The target is calmodulin from Sporadotrichida, possibly a single domain of it.

Target sequence: MFDKDGDGTITAKELGIVMRQLGLNPTEDELLEMIQEVDEDGNGEINFTEFLTIMAHKMKDADTELGTLEAFRVFDKERTGFISKTELKNIIMNLGETMAEEEAEELLQEAEVNPDGNVDYMSFVKGLFSNL

Starting minibinder sequence: SRSLRDMHRFFFQLLESVEDEEELYRLFRIIDRFLRREIKEKEDEDDEEYEFLKKLRFVFRLNVSAVIEKFRRQ

A model of the two together, with the target as the first chain:
Amino acid sequence: MFDKDGDGTITAKELGIVMRQLGLNPTEDELLEMIQEVDEDGNGEINFTEFLTIMAHKMKDADTELGTLEAFRVFDKERTGFISKTELKNIIMNLGETMAEEEAEELLQEAEVNPDGNVDYMSFVKGLFSNL
Amino acid sequence: SRSLRDMHRFFFQLLESVEDEEELYRLFRIIDRFLRREIKEKEDEDDEEYEFLKKLRFVFRLNVSAVIEKFRRQ
Repeated sequence: MFDKDGDGTITAKELGIVMRQLGLNPTEDELLEMIQEVDEDGNGEINFTEFLTIMAHKMKDADTELGTLEAFRVFDKERTGFISKTELKNIIMNLGETMAEEEAEELLQEAEVNPDGNVDYMSFVKGLFSNL
Repeated sequence: SRSLRDMHRFFFQLLESVEDEEELYRLFRIIDRFLRREIKEKEDEDDEEYEFLKKLRFVFRLNVSAVIEKFRRQ
């Protein structure tokens, strides 16, 4: 349903589908108006960045730092505050369609790993959100 | 920068609203593909945005995995 061409643009129909999944119920005219507010080319389609701008304005504020910490805690069953880099790599590689190992390593370069091979994810998350 | 904060807020809110695994996977593929493209476009231009986009994609994939894990525990 979403961006079948893979060209990085989103139509009013696709925007409507996402908004309805979020519990919103826009009319076709409202969808066209939202697109026109960000549509630089005037072609009735929007790129992903423009799509995110529309959606961010329609969404409630969320504490993404806390949500990210809770995501780590799903996999930290013993509540140690740490998770191995190997486990993190497996977690992010094995989502439906397999990600290449070198790509996963690139994403994990920013995670500081202690001598045991583990990541202090509280420190990682704080570092991530302090750059905003 | 401000749009990157909006991306974080949007992704988290979207993941909280999804009620079944099939919808989650469809949205995951769309968002992950766009993030991959954005990372590639910034690879040579801006080390700070490039590094931040990689962290964002990592966090997004981690959050998706956590939601799937919660579905399977139920």

All structures and changes in binding described here come from calculation, not from experiment.

The first step combined Leu14Ile, Ser17Tyr and Ile31Val in the binder. Leu14 rested on target Leu22, while Ser17 grazed target Gln21 and Leu22, and Ile31 grazed target Phe48. Predicted binding was essentially unchanged, and the starting design remained the parent, the base for further mutations. Ile14 and Val31 made no steady contact and Tyr17 only brushed target Leu24, suggesting that the lost contacts mattered little.

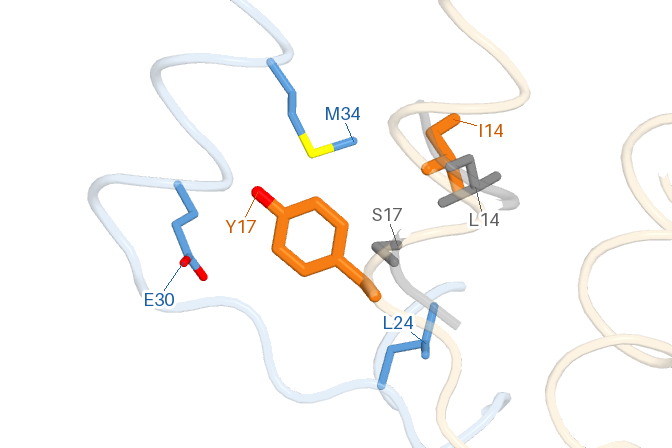
Ser17Tyr and Leu14Ile near target Leu24, Glu30 and Met34, with old side chains gray, new ones orange and target residues blue. Only one of the repeated predictions is pictured each time, with dashes for its possible hydrogen bonds; the description keeps to bonds found in a majority of the models.

Lys70Glu reversed a charge in the binder's third helix, where the lysine lay against target Val74. Predicted affinity increased, and this design became the parent. The glutamate also lay against Val74, and the binder shifted its pose. The contacts do not explain the gain.

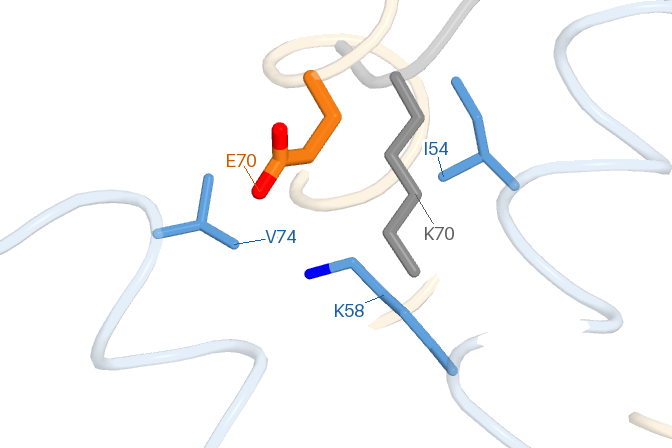
Lys70Glu with target Ile54, Lys58 and Val74.

Next came Leu27Val, Phe58Met and Arg61Val. Leu27 had no steady partner, but Phe58 sat among target Phe72, Leu88, Ile92, Leu108, Phe124 and Leu128. Arg61 lay along target Ile92, Leu95 and Met99, hydrogen-bonding to the backbone there. The calculation disfavored the set. In a shifted pose, Met58 reached target Leu107 but lost Phe72, Leu88 and Ile92, and Val61 formed no hydrogen bonds. Either loss could account for the result.

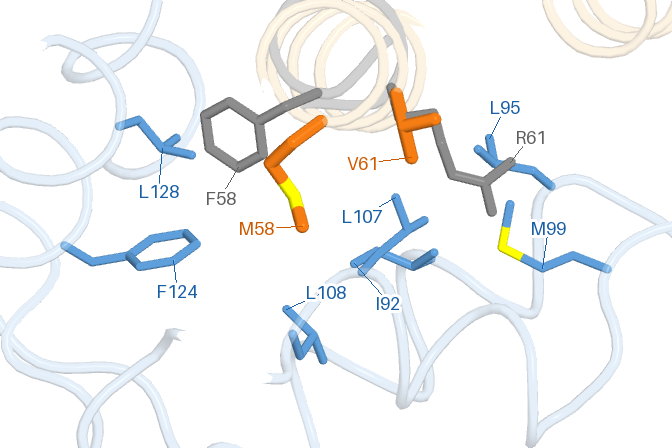
Phe58Met and Arg61Val with target Ile92, Leu95, Met99, Leu107, Leu108, Phe124 and Leu128.

Phe28Leu, Phe34Tyr and Lys55Arg were tried together. In the second helix, Phe28 touched target Leu95, and Phe34 touched target Leu24 and Pro26. In the third, Lys55 met target Leu128 and formed a salt bridge with Glu110. The variant came out ahead in the prediction and became the parent. Leu28 lost its contact, but Tyr34 added target Met19 and Met34, and Arg55 kept the salt bridge while extending to target Asn131. The broader packing of either larger residue may have helped.

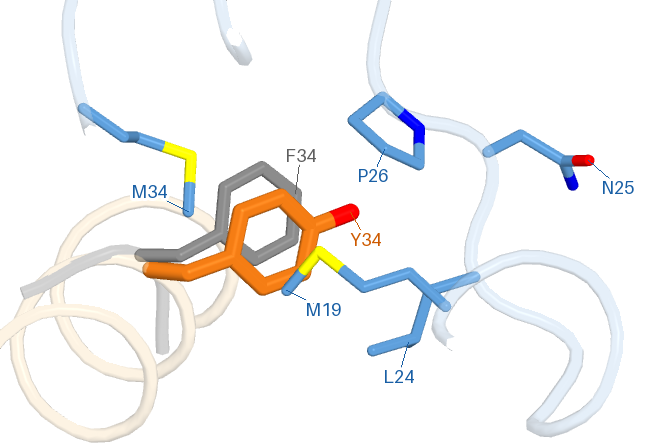
Phe34Tyr with target Met19, Leu24, Asn25, Pro26 and Met34.

The following step made Ile30Val, Asn63Leu and Ala66Met. Ile30 contacted target Leu15, Met34 and Val38, Asn63 hydrogen-bonded to target Thr68, and Ala66 nestled against target Ala71, Val74 and Phe75. Predicted binding was sharply reduced, and the complex could not be modelled reliably. Methionine may have been too large for the alanine's niche, although the mutations were not separated.

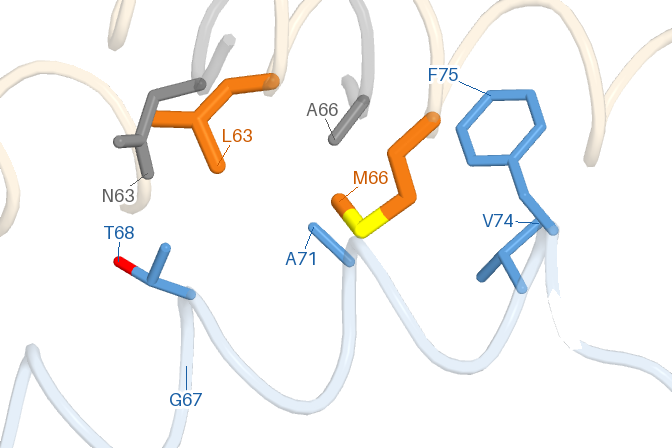
Ala66Met and Asn63Leu with target Gly67, Thr68, Ala71, Val74 and Phe75.

Arg55Gln removed the charge that paired with target Glu110, from a side chain that also touched target Leu128 and Asn131. Predicted affinity decreased, so arginine stayed. Gln55 retained only Leu128, and the pose moved. A long, positive side chain probably suits this spot because it can cover the leucine and still reach the glutamate.

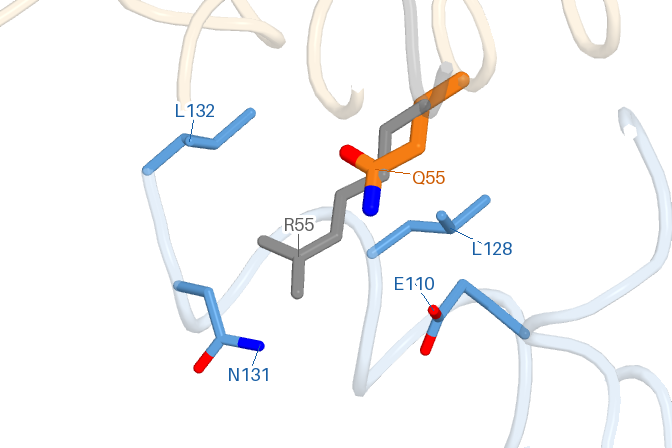
Arg55Gln with target Glu110, Leu128, Asn131 and Leu132.

Phe58His changed the ring held in the target's hydrophobic pocket around Phe72, Ile92 and Phe124. The variant fell far behind in the prediction, and no dependable pose emerged. Histidine is smaller and more polar, and burying its nitrogens without hydrogen-bond partners is costly. This lone mutation points to Phe58 as an anchor.

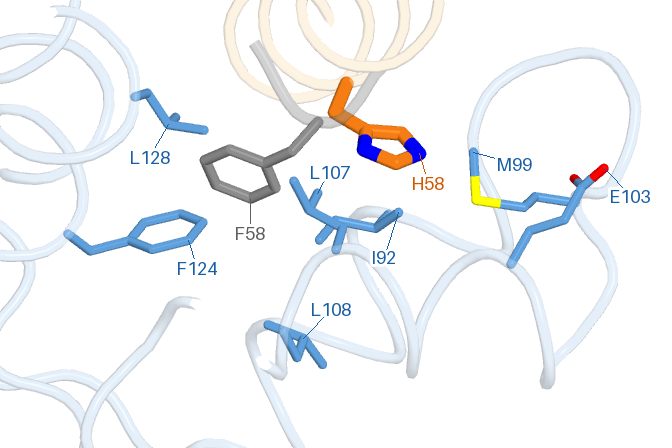
Phe58His with target Ile92, Met99, Glu103, Leu107, Leu108, Phe124 and Leu128.

In the first helix, His8Leu and Gln13Asn altered a histidine touching target Thr64 and a glutamine skimming target Met59. Predicted binding improved, giving a new parent. The binder resettled, with Leu8 against target Thr64 and Phe129, and Asn13 on Met59 and hydrogen-bonded to the backbone of target Lys60. Both the added nonpolar contact and the hydrogen bond are plausible contributors.

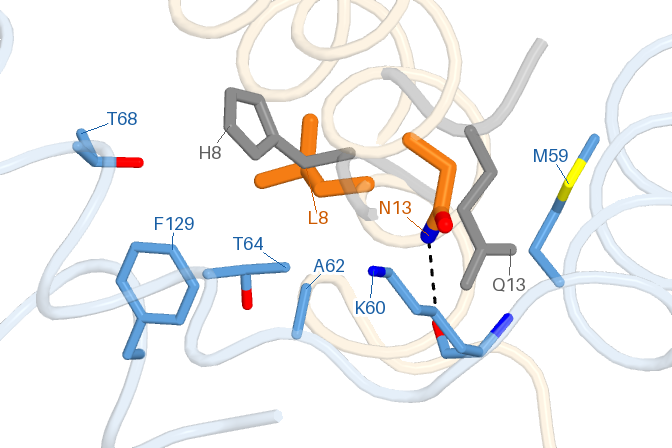
Gln13Asn and His8Leu with target Met59, Lys60, Ala62, Thr64, Thr68 and Phe129.

Arg26Leu and Ile30Leu replaced second-helix residues that now only brushed target Gln21 and Val18, respectively. Predicted affinity stayed about level, and the parent was kept. Leu26 found no steady partner, while Leu30 met target Phe2. This loosely engaged edge seemed to offer leucine little.

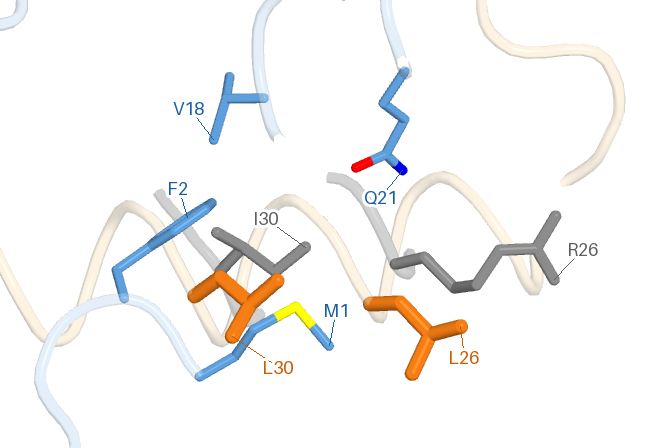
Ile30Leu and Arg26Leu with target Met1, Phe2, Val18 and Gln21.

Another step joined Arg37Met, Glu38Ala and Arg61Lys. Arg37 grazed target Gly6 and Gly8, Glu38 lay on target Phe48 and hydrogen-bonded to its backbone, and Arg61 bonded to the backbone of target Ile92. The combination was disfavored by the calculation. The pose shifted, and Met37 and Ala38 made no steady contacts. Lys61 still formed backbone hydrogen bonds but no longer packed against target Leu95. The loss at Phe48 may therefore have mattered as much as the lysine.

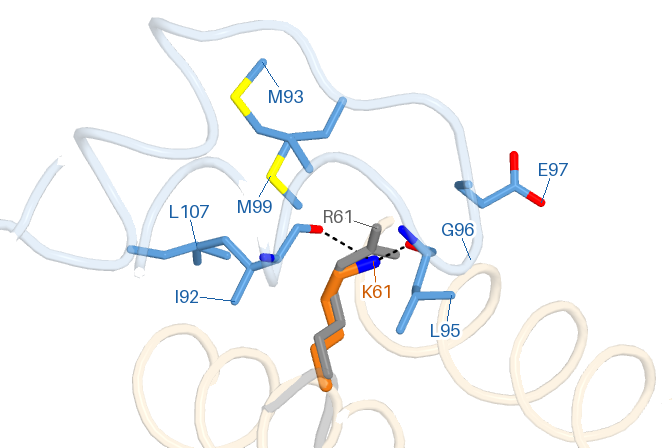
Arg61Lys with target Ile92, Met93, Leu95, Gly96, Glu97, Met99 and Leu107.

Leu4Gln, Leu27Ala and Glu49Gln followed. Leu4 leaned on target Leu128 and Phe129, Leu27 had no steady contact, and Glu49 skimmed target Thr49. Predicted binding hardly moved, and the parent stood. Gln4 switched to target Leu132, while Ala27 and Gln49 made no lasting contact. The binder's N-terminal end appeared able to trade partners cheaply.

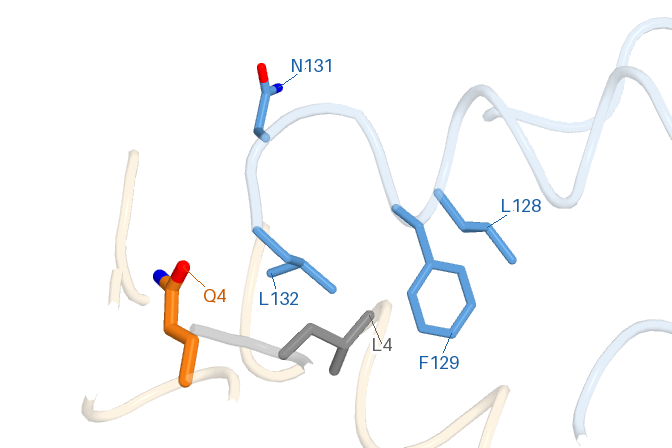
Leu4Gln with target Leu128, Phe129, Asn131 and Leu132.

Phe12Gln, Arg61Glu and Val64Met were then combined. Phe12 covered target Thr64 and Gly67, Arg61 held its place along target Ile92, Leu95 and Met99, and Val64 touched Leu95. Predicted affinity decreased steeply. Gln12 lost Gly67 and Met64 kept Leu95, while Glu61 nearly lost touch with the target. Glutamate cannot donate a hydrogen bond to a backbone carbonyl, and the acidic target may repel it, making it a likely but unproven cause.

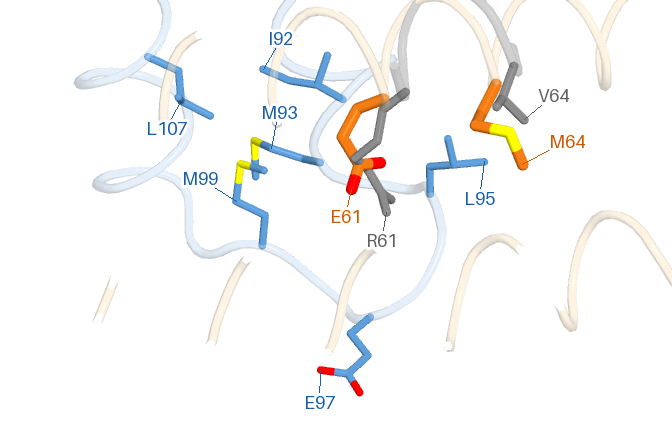
Arg61Glu and Val64Met with target Ile92, Met93, Leu95, Glu97, Met99 and Leu107.

Val59Ile enlarged a third-helix residue resting on target Thr68. The prediction was about the same, so valine was retained. Ile59 kept Thr68 and also reached target Leu128. There was apparently room for another methyl group, but an extra contact need not bring a gain.

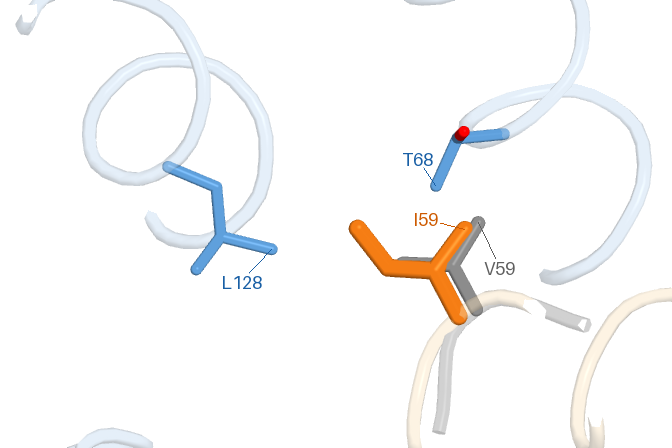
Val59Ile with target Thr68 and Leu128.

Ser3Phe and Ser65Lys exchanged two serines. Ser3, in the N-terminal loop, touched target Leu132, and Ser65 sat against target Phe75, hydrogen-bonded to the backbone of Ile91. The pair came out behind in the prediction. Phe3 moved to target Thr49 and Leu52, while binder Leu4 and Arg5 lost target Phe129. Lys65 lay among target Phe75, Ile91 and Leu95 and bonded to the Asn94 backbone instead. A charge in such nonpolar surroundings may have been costly, as may the rearranged terminus.

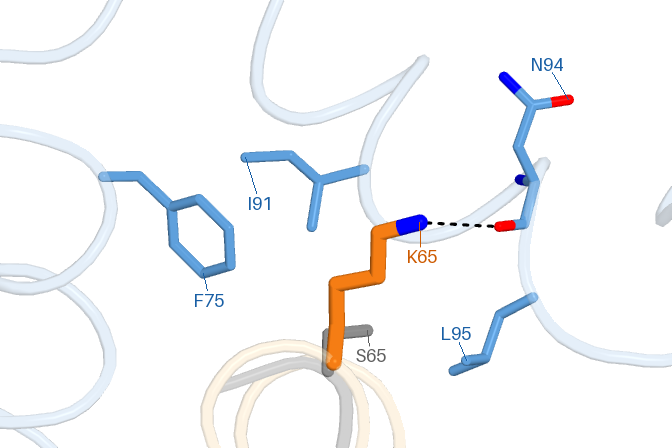
Ser65Lys with target Phe75, Ile91, Asn94 and Leu95.

Leu8Tyr, Arg26Lys and Ala66His came next. Leu8 bridged target Thr64 and Phe129, Arg26 grazed target Gln21, and Ala66 fitted against target Ala71 and Val74. Predicted binding was reduced. Tyr8 lost Phe129, and Lys26 had no steady partner. His66 kept the alanine's contacts, but binder Glu70 came away from Val74. Extra bulk at position 66 may have been unwelcome, as suspected for methionine, though Tyr8 could also be responsible.

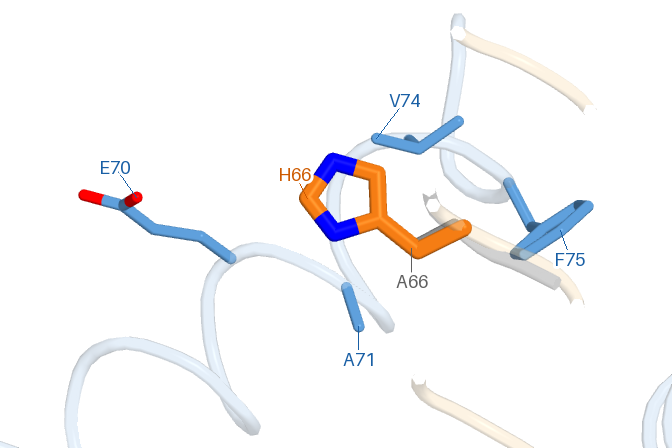
Ala66His with target Glu70, Ala71, Val74 and Phe75.

The next mutations were Asn13Glu, Tyr25Ile and Val59Trp. Asn13 touched target Met59 and bonded to the Lys60 backbone, Tyr25 covered target Gly96, and Val59 met target Thr68. The calculation strongly disfavored this variant. Glu13 kept Met59 but lost the hydrogen bond, Ile25 lost its contact, and Trp59 gained no new partner. Those losses, or crowding by tryptophan where isoleucine had fitted, could explain the drop.

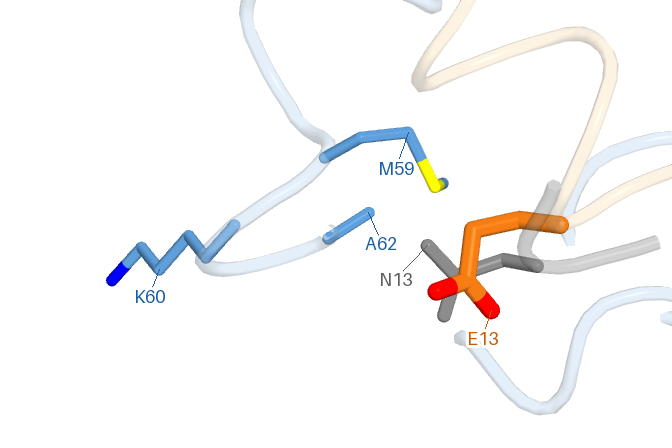
Asn13Glu with target Met59, Lys60 and Ala62.

Leu4Arg and Asp6Asn were made with Leu53Gly. Leu4 lay on target Leu128 and Phe129, Asp6 brushed target Ala56, and Leu53 had no steady target contact. Predicted affinity was little changed, leaving the parent in place. Arg4 turned to target Leu132, as glutamine had, Asn6 met target Met59, and Gly53 stayed clear. Position 4 again seemed tolerant of polar residues.

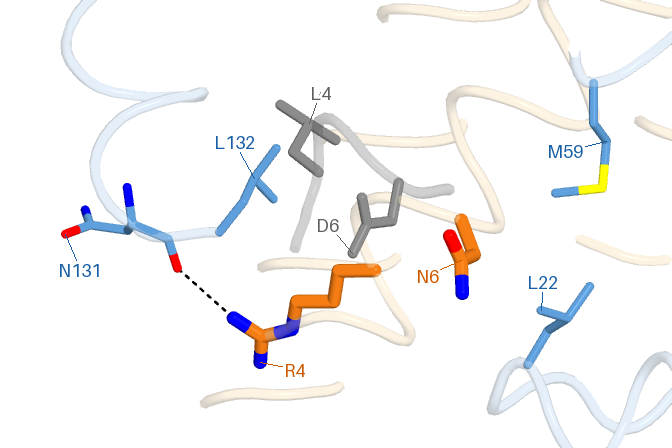
Leu4Arg and Asp6Asn with target Leu22, Met59, Asn131 and Leu132.

Arg9Pro, Arg26Glu and Asn63Leu were introduced together. Arg9 ran along target Met59, Lys60 and Asp61, forming a salt bridge with the aspartate. Arg26 grazed target Gln21, and Asn63 now only skimmed target Gly67, Thr68 and Ala71. Predicted binding improved, and all three were kept. Pro9 settled on target Thr64, Glu26 met target Ile17, and Leu63 remained marginal. Binder Leu14 and Ser17 also engaged target Gln21, so a reseated first helix may have outweighed the lost salt bridge. Evidently Leu63 was tolerable, at least in this parent.

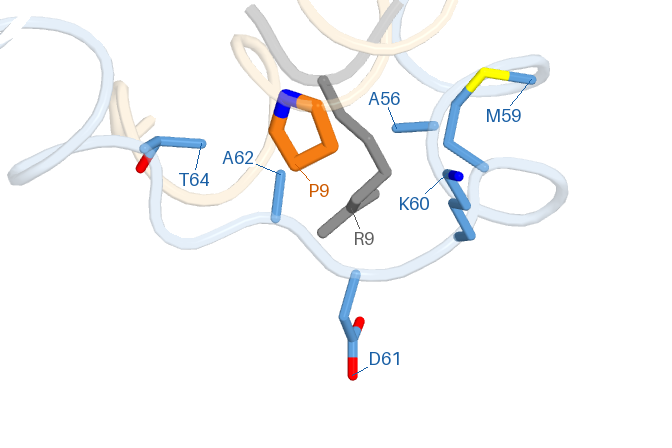
Arg9Pro with target Ala56, Met59, Lys60, Asp61, Ala62 and Thr64.

That design was the best overall, far ahead of the start in the prediction and with a confidently modelled interface. It carried His8Leu, Arg9Pro, Gln13Asn, Arg26Glu, Phe28Leu, Phe34Tyr, Lys55Arg, Asn63Leu and Lys70Glu.

Final sequence: SRSLRDMLPFFFNLLESVEDEEELYELLRIIDRYLRREIKEKEDEDDEEYEFLKRLRFVFRLLVSAVIEEFRRQ

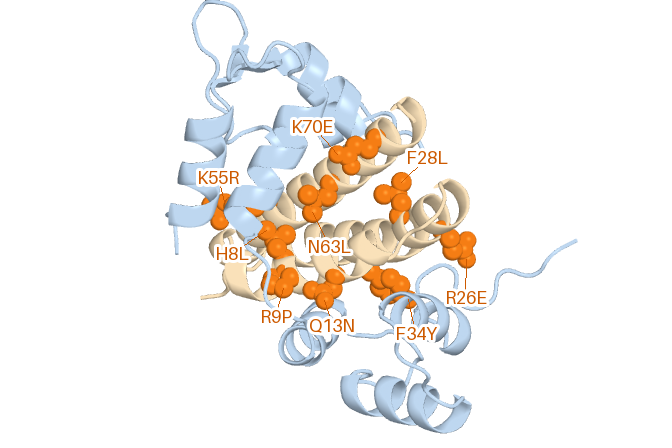
The whole final complex, with the target pale blue, the binder pale orange and side chains that differ from the start as orange spheres.

Against this target, the predictions most clearly favor a large nonpolar ring at binder position 58, in the pocket of target Phe72, Leu88, Ile92, Leu108 and Phe124, and a long positive side chain at 55, beside target Glu110. Glutamate is preferred to lysine at 70, for unclear reasons. Combined mutations suggest, less firmly, keeping Arg61 against the target's Ile92 backbone, small residues at 65 and 66 near target Phe75, and valine or isoleucine at 59.

Elsewhere on the binder, the favored design has Leu8 on target Phe129, Asn13 bonded to the target's Lys60 backbone, and Tyr34 and Glu38 around target Phe48. Phe10, never varied, fills a hydrophobic patch including target Phe51, Leu52 and Met55. The predictions argue against histidine at 58 and glutamine at 55, and more tentatively against a negative charge at 61 or bulky side chains at 59, 65 and 66.